User: The target is a STAS (sulfate transporter/antisigma-factor antagonist) protein from Pseudonocardia, possibly just one domain of it, and the binder is an antibody Fv.

Target sequence: MEEQPERVSSPSEWHSAEGEARAVWLRPGVVCVSLTGEIDLLNCDGMGRWLEGLPADTIQLDLTGVRFLAVCGARRLAHLRAELQARSGTLRVLPPREPVIRRVLEATGPFEIVEPVVDSSG

Starting antibody: VH: EVQLVESGGGLVQPKGSLKLSCAASGFTFSDYYMNWVRQAPGKGLEWVARIEDESKNYATYYADSVKDRFTISRDDSQSMLYLQMNNLKTEDTAMYYCVREEEVQSDYAVSLYFDYWGQGTLVTVSA VL: DIQMTQSTSSLSASLGDRVTISCRASQDLYSYLNWYQQKPDGTVKVLIYYANKLQSGVPSRFSGSGSGTDYSLTISNLEQEDIATYFCQQIKDDPSTFGGGTKLEIK

In silico complex, binder last:
């Protein structure tokens, strides 16, 4: 009972020791997912499985709360993008704040990046 | 035999201008992001500016201390990196290094470091 | 900006010694830290990247360790050519920043 390593207790939330995700449904088939914390070699597969299990055609993934994203985690996101595209869906990614995480996404992409309305130079 | 050779340093008065050059050889210059790093006398290292390659539309980035005064540019056909410095201040006095950015990818990280540095060119801003 | 602190600005050691140079960050770097050597003539080269990965061509007596906010460079058999100033650099966030340097001298 105390062992709940990488596993989702609900369709709207995913929990692990280092990272979490929450899903907010805008309408049937369209979900916004906020990912927070750290995605590493220990939890990236759990995250991937949970995301792939969402009954959505369009996923908007908010990475602004992510402090660390391992390349393996970004590869799971790339796989998710391919799965969605195969069924005419889409993955849209809000860019993370950290430049190092943007580099990881670039190395594993391409991803459709949805920029904020307000420009930030930088 | 990667080589980076800076030139164009010298003595200049405050509010003056100076253009630094860096001649690159021994590698495919157009494949690399390039940077300027400076070191004030007796001080540590400070990153100054970065320019990306053609695939990134030559995007440029600057330290706050030099933004709007310095312009980094490159000429891939001649393998040259430049730094145009305007409205110079005494705190811009430093040895300026041309540096090459390298990237290594693993399953957990995309690492970034400055693998080759030139010998530097000295800029002195003095009234 | 992420502040990088090398609390020891100057260090003296004997040939053959094991020397450790420390670097502390103002926030977790997730191992996005490099080490550079600046020789007295001003030439600079990278020694270590991603906290503990040895750059090609660098002698194996150099090693890096640490995690979180605390990192170290170790030289396990000090040689005359190791007289230099050593800088850490974080590449986790912009702007990239360097430690103030640790000057290593032979006594």
């Amino acid at each position: 009972m105390e062992e709940q390593p990488e596993r989702v207790s609900s369709p709207s939330e995913w929990h692990s020791a280092e990272g979490e995700a929450r899903a907010v449904w805008l309408r049937p088939g369209v979900v916004c997912v906020s990912l927070t914390g750290e995605i590493d070699l220990l939890n990236c597969d759990g995250m991937g499985r949970w995301l792939e299990g969402l009954p959505a055609d369009t996923i908007q993934l908010d990475l602004t709360g992510v402090r660390f994203l391992a390349v393996c985690g970004a590869r799971r996101l790339a796989h998710l993008r391919a799965e969605l595209q195969a069924r005419s869906g889409t993955l849209r990614v809000l860019p993370p704040r950290e430049p190092v995480i943007r580099r990881v996404l670039e190395a594993t992409g391409p991803f459709e990046i949805v920029e904020p309305v307000v420009d930030s130079s930088g | 035999e990667v080589q980076l050779v800076e030139s164009g340093g010298g003595l200049v008065q405050p509010k003056g201008s100076l253009k630094l050059s860096c001649a690159a050889s021994g590698f495919t210059f157009s494949d690399y992001y390039m940077n300027w790093v400076r070191q004030a006398p007796g001080k540590g290292l400070e990153w100054v500016a970065r320019i990306e390659d053609e695939s990134k539309n030559y995007a440029t980035y600057y330290a706050d201390s030099v933004k709007d005064r310095f312009t980094i540019s490159r000429d891939d056909s001649q393998s040259m990196l430049y730094l145009q410095m305007n409205n110079l201040k005494t705190e811009d006095t430093a040895m300026y290094y041309c540096v090459r950015e390298e990237e290594v990818q693993s399953d957990y990280a995309v690492s970034l470091y400055f693998d080759y540095w030139g010998q530097g060119t000295l800029v002195t801003v003095s009234a | 900006d992420i502040q990088m602190t090398q609390s020891t600005s100057s260090l003296s050691a004997s040939l053959g010694d094991r020397v450790t140079i420390s670097c502390r960050a103002s926030q977790d770097l997730y191992s996005y830290l490099n080490w550079y050597q600046q020789k007295p003539d001003g030439t600079v080269k990278v020694l270590i990247y991603y906290a503990n990965k040895l750059q090609s061509g660098v002698p194996s007596r150099f090693s890096g360790s640490g995690s979180g906010t605390d990192y170290s460079l170790t030289i396990s058999n000090l040689e005359q050519e190791d007289i230099a100033t050593y800088f850490c650099q974080q590449i986790k966030d912009d702007p990239s920043t360097f430690g103030g340097g640790t000057k290593l001298e032979i006594k």

What site does the antibody face?

Reply: A patch of helices and loops. With each chain numbered sequentially, the target presents nonpolar Leu41, Phe68, Val71, Pro99, Val100 and Val104 among charged residues such as Glu38, Arg75, Arg103 and Glu106. Heavy-chain CDR-H3 reaches from Leu41 and Arg75 across to Arg103, while the light chain meets Glu38, Phe68 and the stretch around Val100.

All structures here are computed, so every effect on binding is a prediction rather than a measurement. Each candidate is compared with the reference, the best design so far.

User: What does light-chain Tyr32His do in CDR-L1?

Reply: It ranks lower than the reference. Tyrosine rests against the target's Val100, and histidine does too, so no lost contact explains the result. A smaller, more polar ring may cover that nonpolar side chain less well.

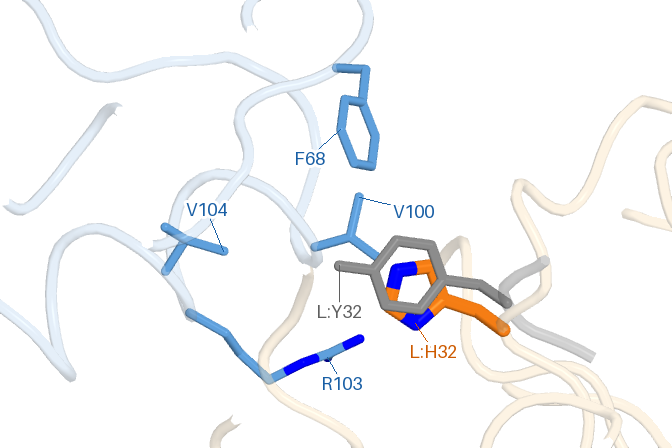
Light-chain Tyr32His near the target's Phe68, Val100, Arg103 and Val104, with the old side chain gray, the new one orange and target residues blue. The close-ups each come from a single predicted structure, whose polar contacts are dashed; a bond that most other predictions lack is treated as absent in the text.

User: And light-chain Pro95Val, in CDR-L3?

Reply: This candidate scores above the reference and replaces it. Neither proline nor valine makes steady contact with the target. Nearby light-chain Lys92, however, now lies against the target's Val100 and forms a backbone-to-backbone hydrogen bond with it. Removing proline's backbone constraint plausibly lets the loop settle differently.

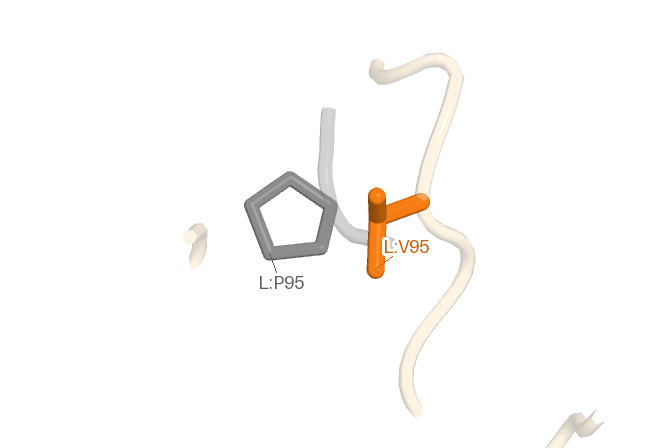
Light-chain Pro95Val, with no target residue close enough to be drawn.

User: With Val95 in place, how does light-chain Tyr30Val fare?

Reply: It ranks lower. This CDR-L1 tyrosine hydrogen-bonds to the target's Glu38 and lies against Glu38, Arg67 and Phe68. Valine keeps only the Phe68 contact. It has no hydroxyl to offer and is probably too short to span the same surface.

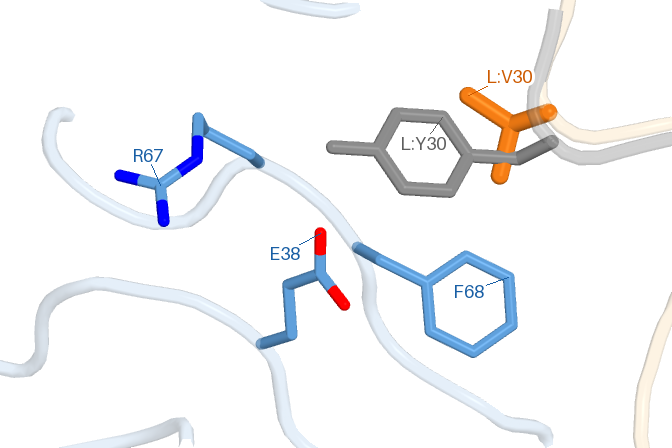
Light-chain Tyr30Val beside the target's Glu38, Arg67 and Phe68.

User: What about light-chain Tyr30Arg?

Reply: That scores far below the reference. The complex cannot be modeled with confidence, so the arginine's contacts are unknown. It could in principle pair with the target's Glu38, but Arg67 is close too, and a flexible cation may be a poor substitute for a ring next to Phe68. Tyr30 stays.

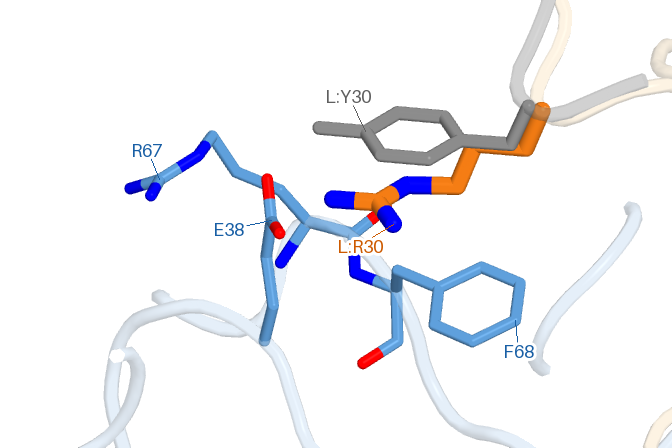
Light-chain Tyr30Arg laid onto the reference's pose, with the target's Glu38, Arg67 and Phe68.

User: How does light-chain Tyr32Asp compare?

Reply: It ranks far lower. Aspartate gains a salt bridge with the target's Arg103 but gives up tyrosine's contact with Val100. Light-chain Lys92 also loses its hold on Val100 and touches Pro99 instead, while heavy-chain Tyr108 picks up the target's Phe68 and Ala70. The new charge pair apparently cannot make up for uncovering Val100.

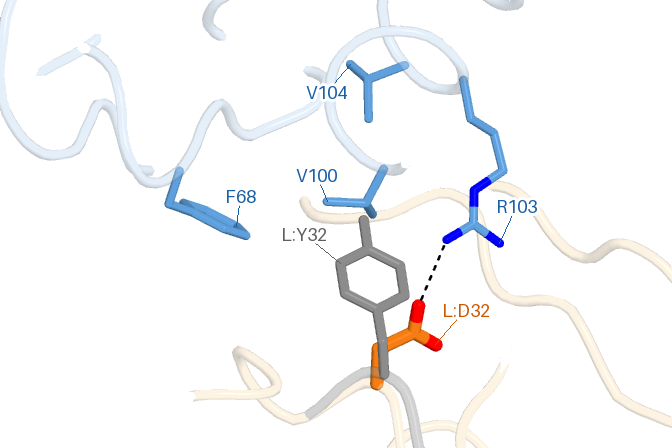
Light-chain Tyr32Asp among the target's Phe68, Val100, Arg103 and Val104.

User: What happens with light-chain Ile91Glu?

Reply: The candidate ranks higher and becomes the reference. Isoleucine at this CDR-L3 position hydrogen-bonds to the target's Arg103 through its backbone. Glutamate keeps that bond and adds a salt bridge to the same arginine, although light-chain Lys92 loses its backbone bond to Val100. The likely advantage is a complementary charge at a position already directed toward Arg103.

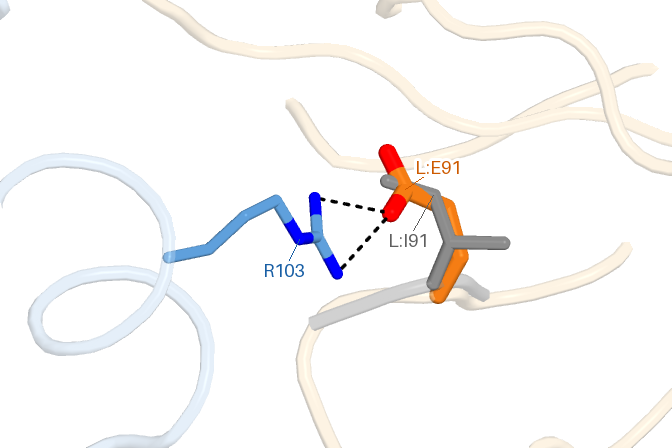
Light-chain Ile91Glu next to the target's Arg103.

User: Now that Glu91 is carried along, what does light-chain Tyr32Lys give?

Reply: A candidate far below the reference. No reliable arrangement of the complex emerges, so any explanation is tentative. Lysine would remove the ring that covers the target's Val100 and bring a positive charge near Arg103.

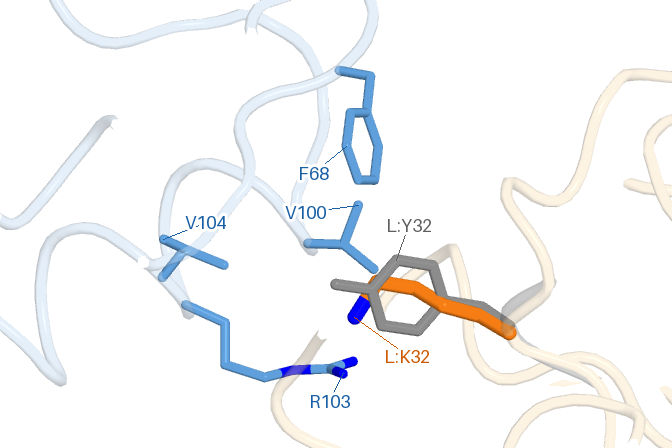
Light-chain Tyr32Lys laid onto the reference's pose, with the target's Phe68, Val100, Arg103 and Val104.

User: In CDR-H3, what is the effect of heavy-chain Val110Asp?

Reply: It scores below the reference. Valine sits against the target's Arg103 and Val104, with a backbone hydrogen bond to Arg103. Aspartate keeps the Arg103 contacts and adds a salt bridge, but loses Val104. Elsewhere, light-chain Glu91 loses its backbone bond to Arg103, and heavy-chain Tyr108 gains contact with Phe68. Nonpolar contact with Val104 seems more useful here than another charge.

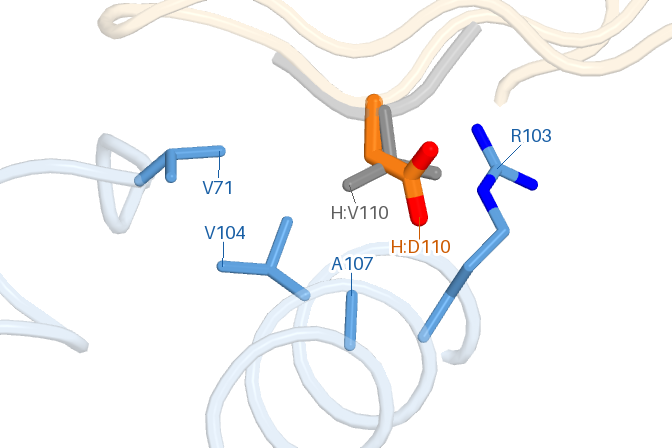
Heavy-chain Val110Asp with the target's Val71, Arg103, Val104 and Ala107.

User: And heavy-chain Tyr108Trp, in the same loop?

Reply: It ranks about level with the reference, which keeps its tyrosine. Tyrosine leans on the target's Leu41. The larger tryptophan touches Asp40 and Phe68 as well and makes a backbone-to-backbone hydrogen bond with Val71. There is evidently room for the bigger ring, but the added contacts bring no clear predicted benefit.

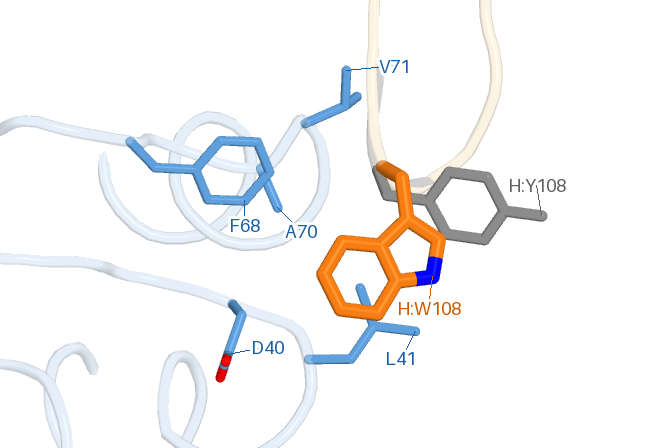
Heavy-chain Tyr108Trp near the target's Asp40, Leu41, Phe68, Ala70 and Val71.

User: Where does light-chain Tyr32Glu land?

Reply: Far below the reference. Glutamate retains contact with the target's Val100 and forms a salt bridge with Arg103, but light-chain Glu91 loses its own bridge to that arginine. The acids may be competing for one partner. Taken with histidine, aspartate and lysine, this suggests that merely touching Val100 is not enough, and that the position suits a large, uncharged ring.

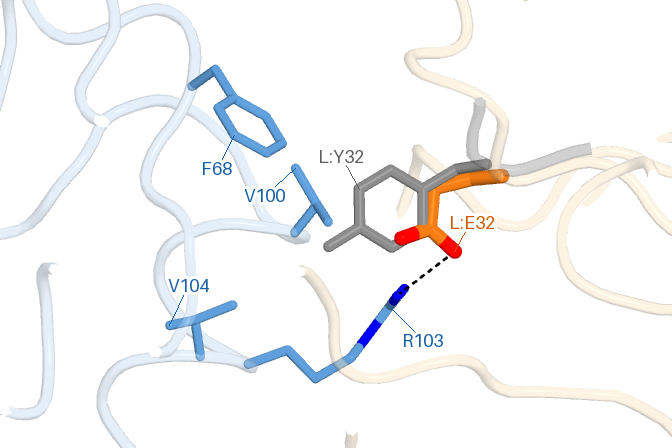
Light-chain Tyr32Glu alongside the target's Phe68, Val100, Arg103 and Val104.

User: What about light-chain Tyr50Ser, in CDR-L2?

Reply: This one ranks higher and is the new reference. Tyrosine only grazes the target's Phe68, and serine has no steady target contact. The gains appear in the heavy chain, where Gln105 hydrogen-bonds to the target's Arg75 and Tyr108 comes against Phe68. Removing a bulky ring may give CDR-H3 room to seat itself better.

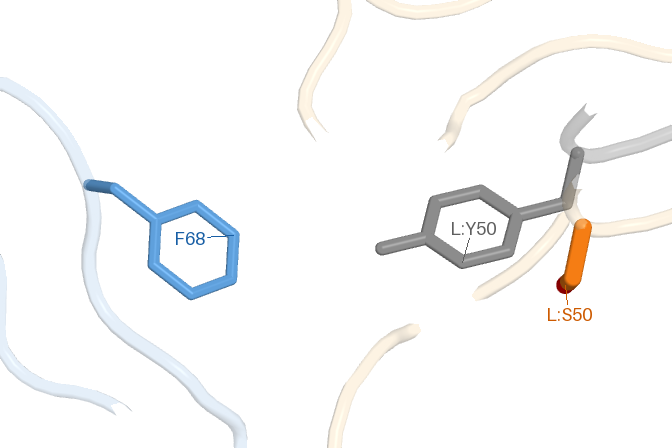
Light-chain Tyr50Ser and the target's Phe68.

User: On that Ser50 background, how does light-chain Asp94Asn do?

Reply: It scores about the same, so Asp94 remains. Both side chains rest against the target's Pro99 from CDR-L3. They are similar in size and shape, which suggests that this contact does not depend on the negative charge.

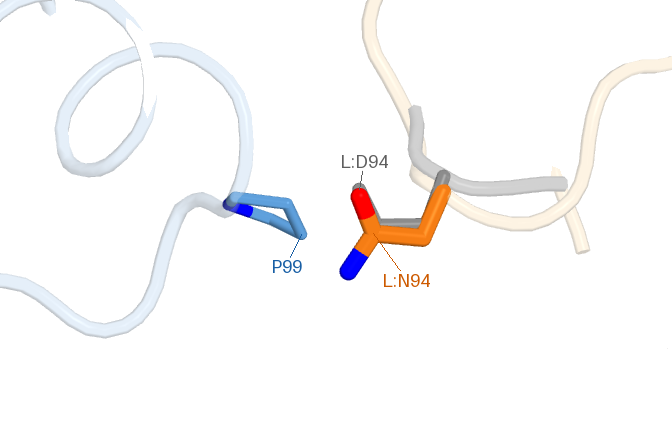
Light-chain Asp94Asn beside the target's Pro99.

User: What comes of heavy-chain Asp107Glu?

Reply: The ranking is essentially unchanged, and the reference keeps aspartate. Either residue at this CDR-H3 position hydrogen-bonds, backbone to backbone, with the target's Val71 and Cys72. The longer glutamate loses the salt bridge to Arg75, and heavy-chain Gln105 loses its bond to that arginine too. The contacts don't show why this costs so little, though the preserved backbone pairing may matter more.

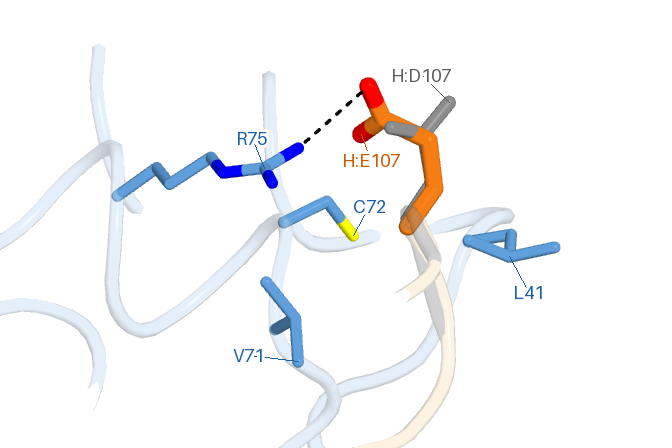
Heavy-chain Asp107Glu with the target's Leu41, Val71, Cys72 and Arg75.

User: And light-chain Glu91Asp?

Reply: It scores on a par with the reference, so Glu91 is retained. The shorter aspartate preserves both the backbone hydrogen bond and the salt bridge to the target's Arg103. Charge appears to count for more than exact length here.

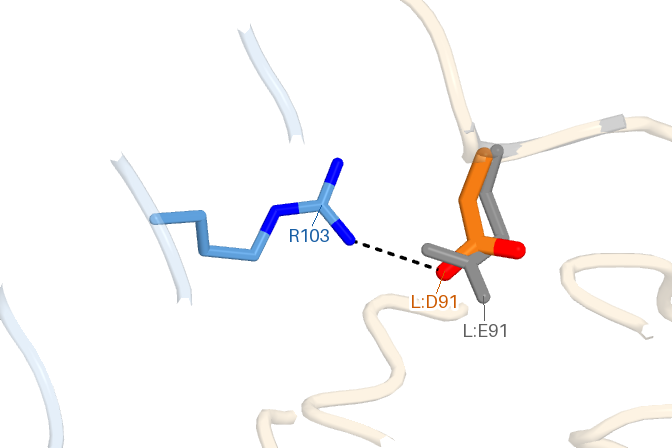
Light-chain Glu91Asp facing the target's Arg103.

User: How does heavy-chain Val110Ser turn out?

Reply: It ranks lower. Serine still touches the target's Arg103 and keeps the backbone bond to it, but no longer reaches Val104. Aspartate loses the same contact, so both polar replacements point to valine's nonpolar fit against Val104 as the likely asset.

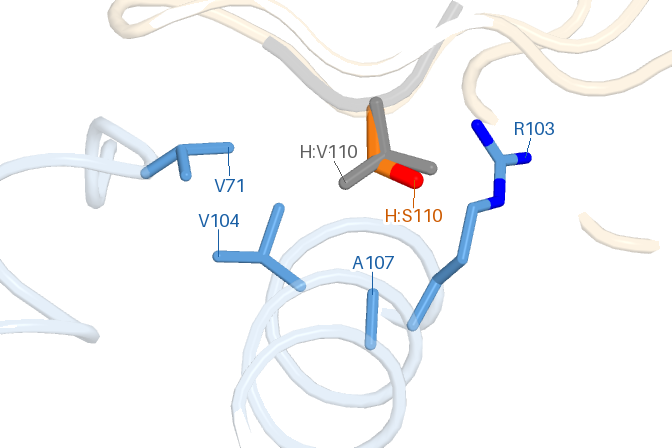
Heavy-chain Val110Ser near the target's Val71, Arg103, Val104 and Ala107.

User: What does heavy-chain Tyr108Thr do?

Reply: The candidate falls below the reference. By now tyrosine contacts the target's Leu41 and Phe68 and pairs with the backbone of Val71. Threonine keeps Leu41 and the backbone bond but loses Phe68. Light-chain Asp28 is also no longer close to the like-charged Glu38 of the target, yet that does not offset the change. Since tryptophan is tolerated, an aromatic ring that reaches Phe68 seems to be what matters.

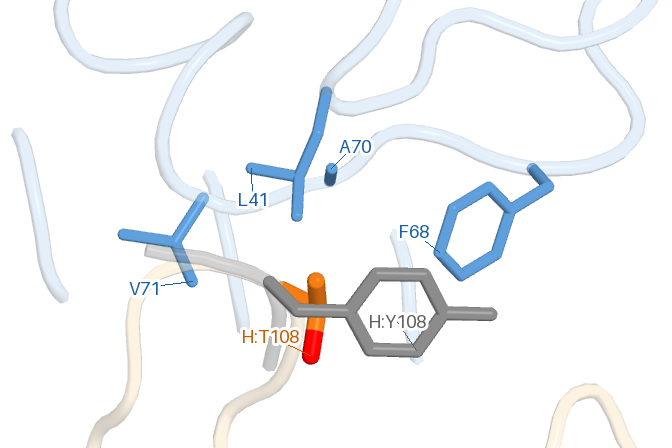
Heavy-chain Tyr108Thr among the target's Leu41, Phe68, Ala70 and Val71.

User: And heavy-chain Ser106Gln?

Reply: It scores below the reference, and Ser106 stays. Both residues only brush the target's Val71 and Arg75, but with glutamine here, neighboring heavy-chain Gln105 loses its hydrogen bond to Arg75. That bond also disappears in Asp107Glu without a clear penalty, so it cannot fully explain the drop. The larger side chain may disturb the shape of CDR-H3.

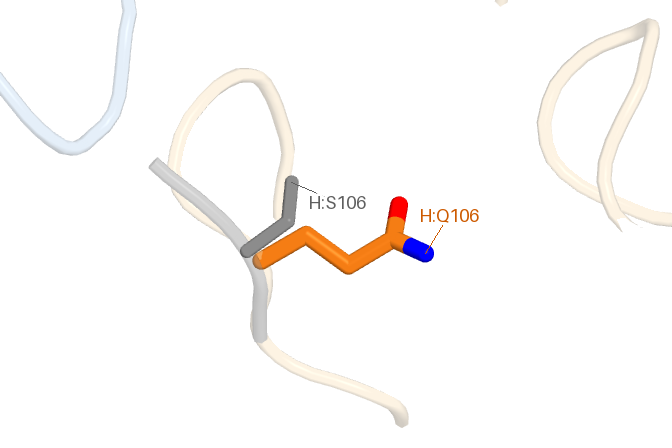
Heavy-chain Ser106Gln, with no target residue near enough to be shown.

User: Which design is best overall?

Reply: The one carrying light-chain Tyr50Ser, Ile91Glu and Pro95Val, with the heavy chain unchanged. It ranks far higher than the start, and its interface is predicted with confidence.

Final antibody: VH: EVQLVESGGGLVQPKGSLKLSCAASGFTFSDYYMNWVRQAPGKGLEWVARIEDESKNYATYYADSVKDRFTISRDDSQSMLYLQMNNLKTEDTAMYYCVREEEVQSDYAVSLYFDYWGQGTLVTVSA VL: DIQMTQSTSSLSASLGDRVTISCRASQDLYSYLNWYQQKPDGTVKVLIYSANKLQSGVPSRFSGSGSGTDYSLTISNLEQEDIATYFCQQEKDDVSTFGGGTKLEIK

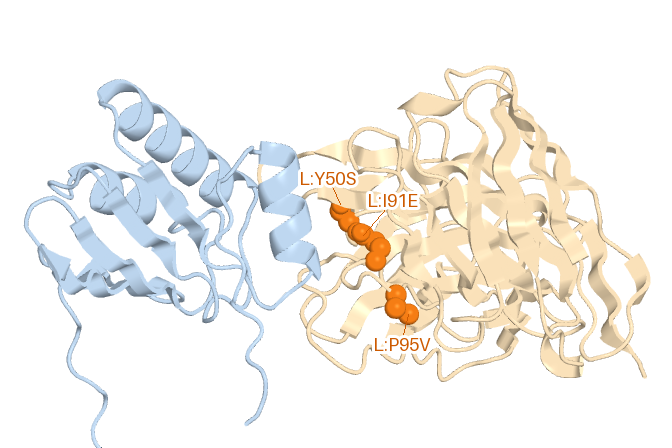
The whole final complex, with the target pale blue, the binder pale orange and the side chains that differ from the start as orange spheres.

User: So what does this target want from a binder?

Reply: The predictions favor an acid, glutamate or aspartate, at light-chain position 91 to pair with the target's Arg103. Around it they favor aromatic and nonpolar coverage: light-chain Tyr32 on Val100, light-chain Tyr30 across Glu38, Arg67 and Phe68, heavy-chain Val110 against Val104, and tyrosine or tryptophan at heavy-chain 108 over Leu41 and Phe68.

Heavy-chain 107 pairs with the backbone of Val71 and Cys72 and accepts either acid, while light-chain 94 accepts aspartate or asparagine against Pro99. Heavy-chain Lys56 bridges to Glu106 and heavy-chain Leu112 touches Arg103, though no mutation tests either. Away from direct contact, the models prefer light-chain Ser50 and Val95 and heavy-chain Ser106, probably for how they let the loops sit.

They disfavor histidine or either charge at light-chain 32, valine or arginine at light-chain 30, threonine at heavy-chain 108, glutamine at heavy-chain 106 and small polar residues at heavy-chain 110. A salt bridge to Arg103 is predicted to help when it adds to the existing fit, but not when it replaces the nonpolar side chains covering Val100 or Val104.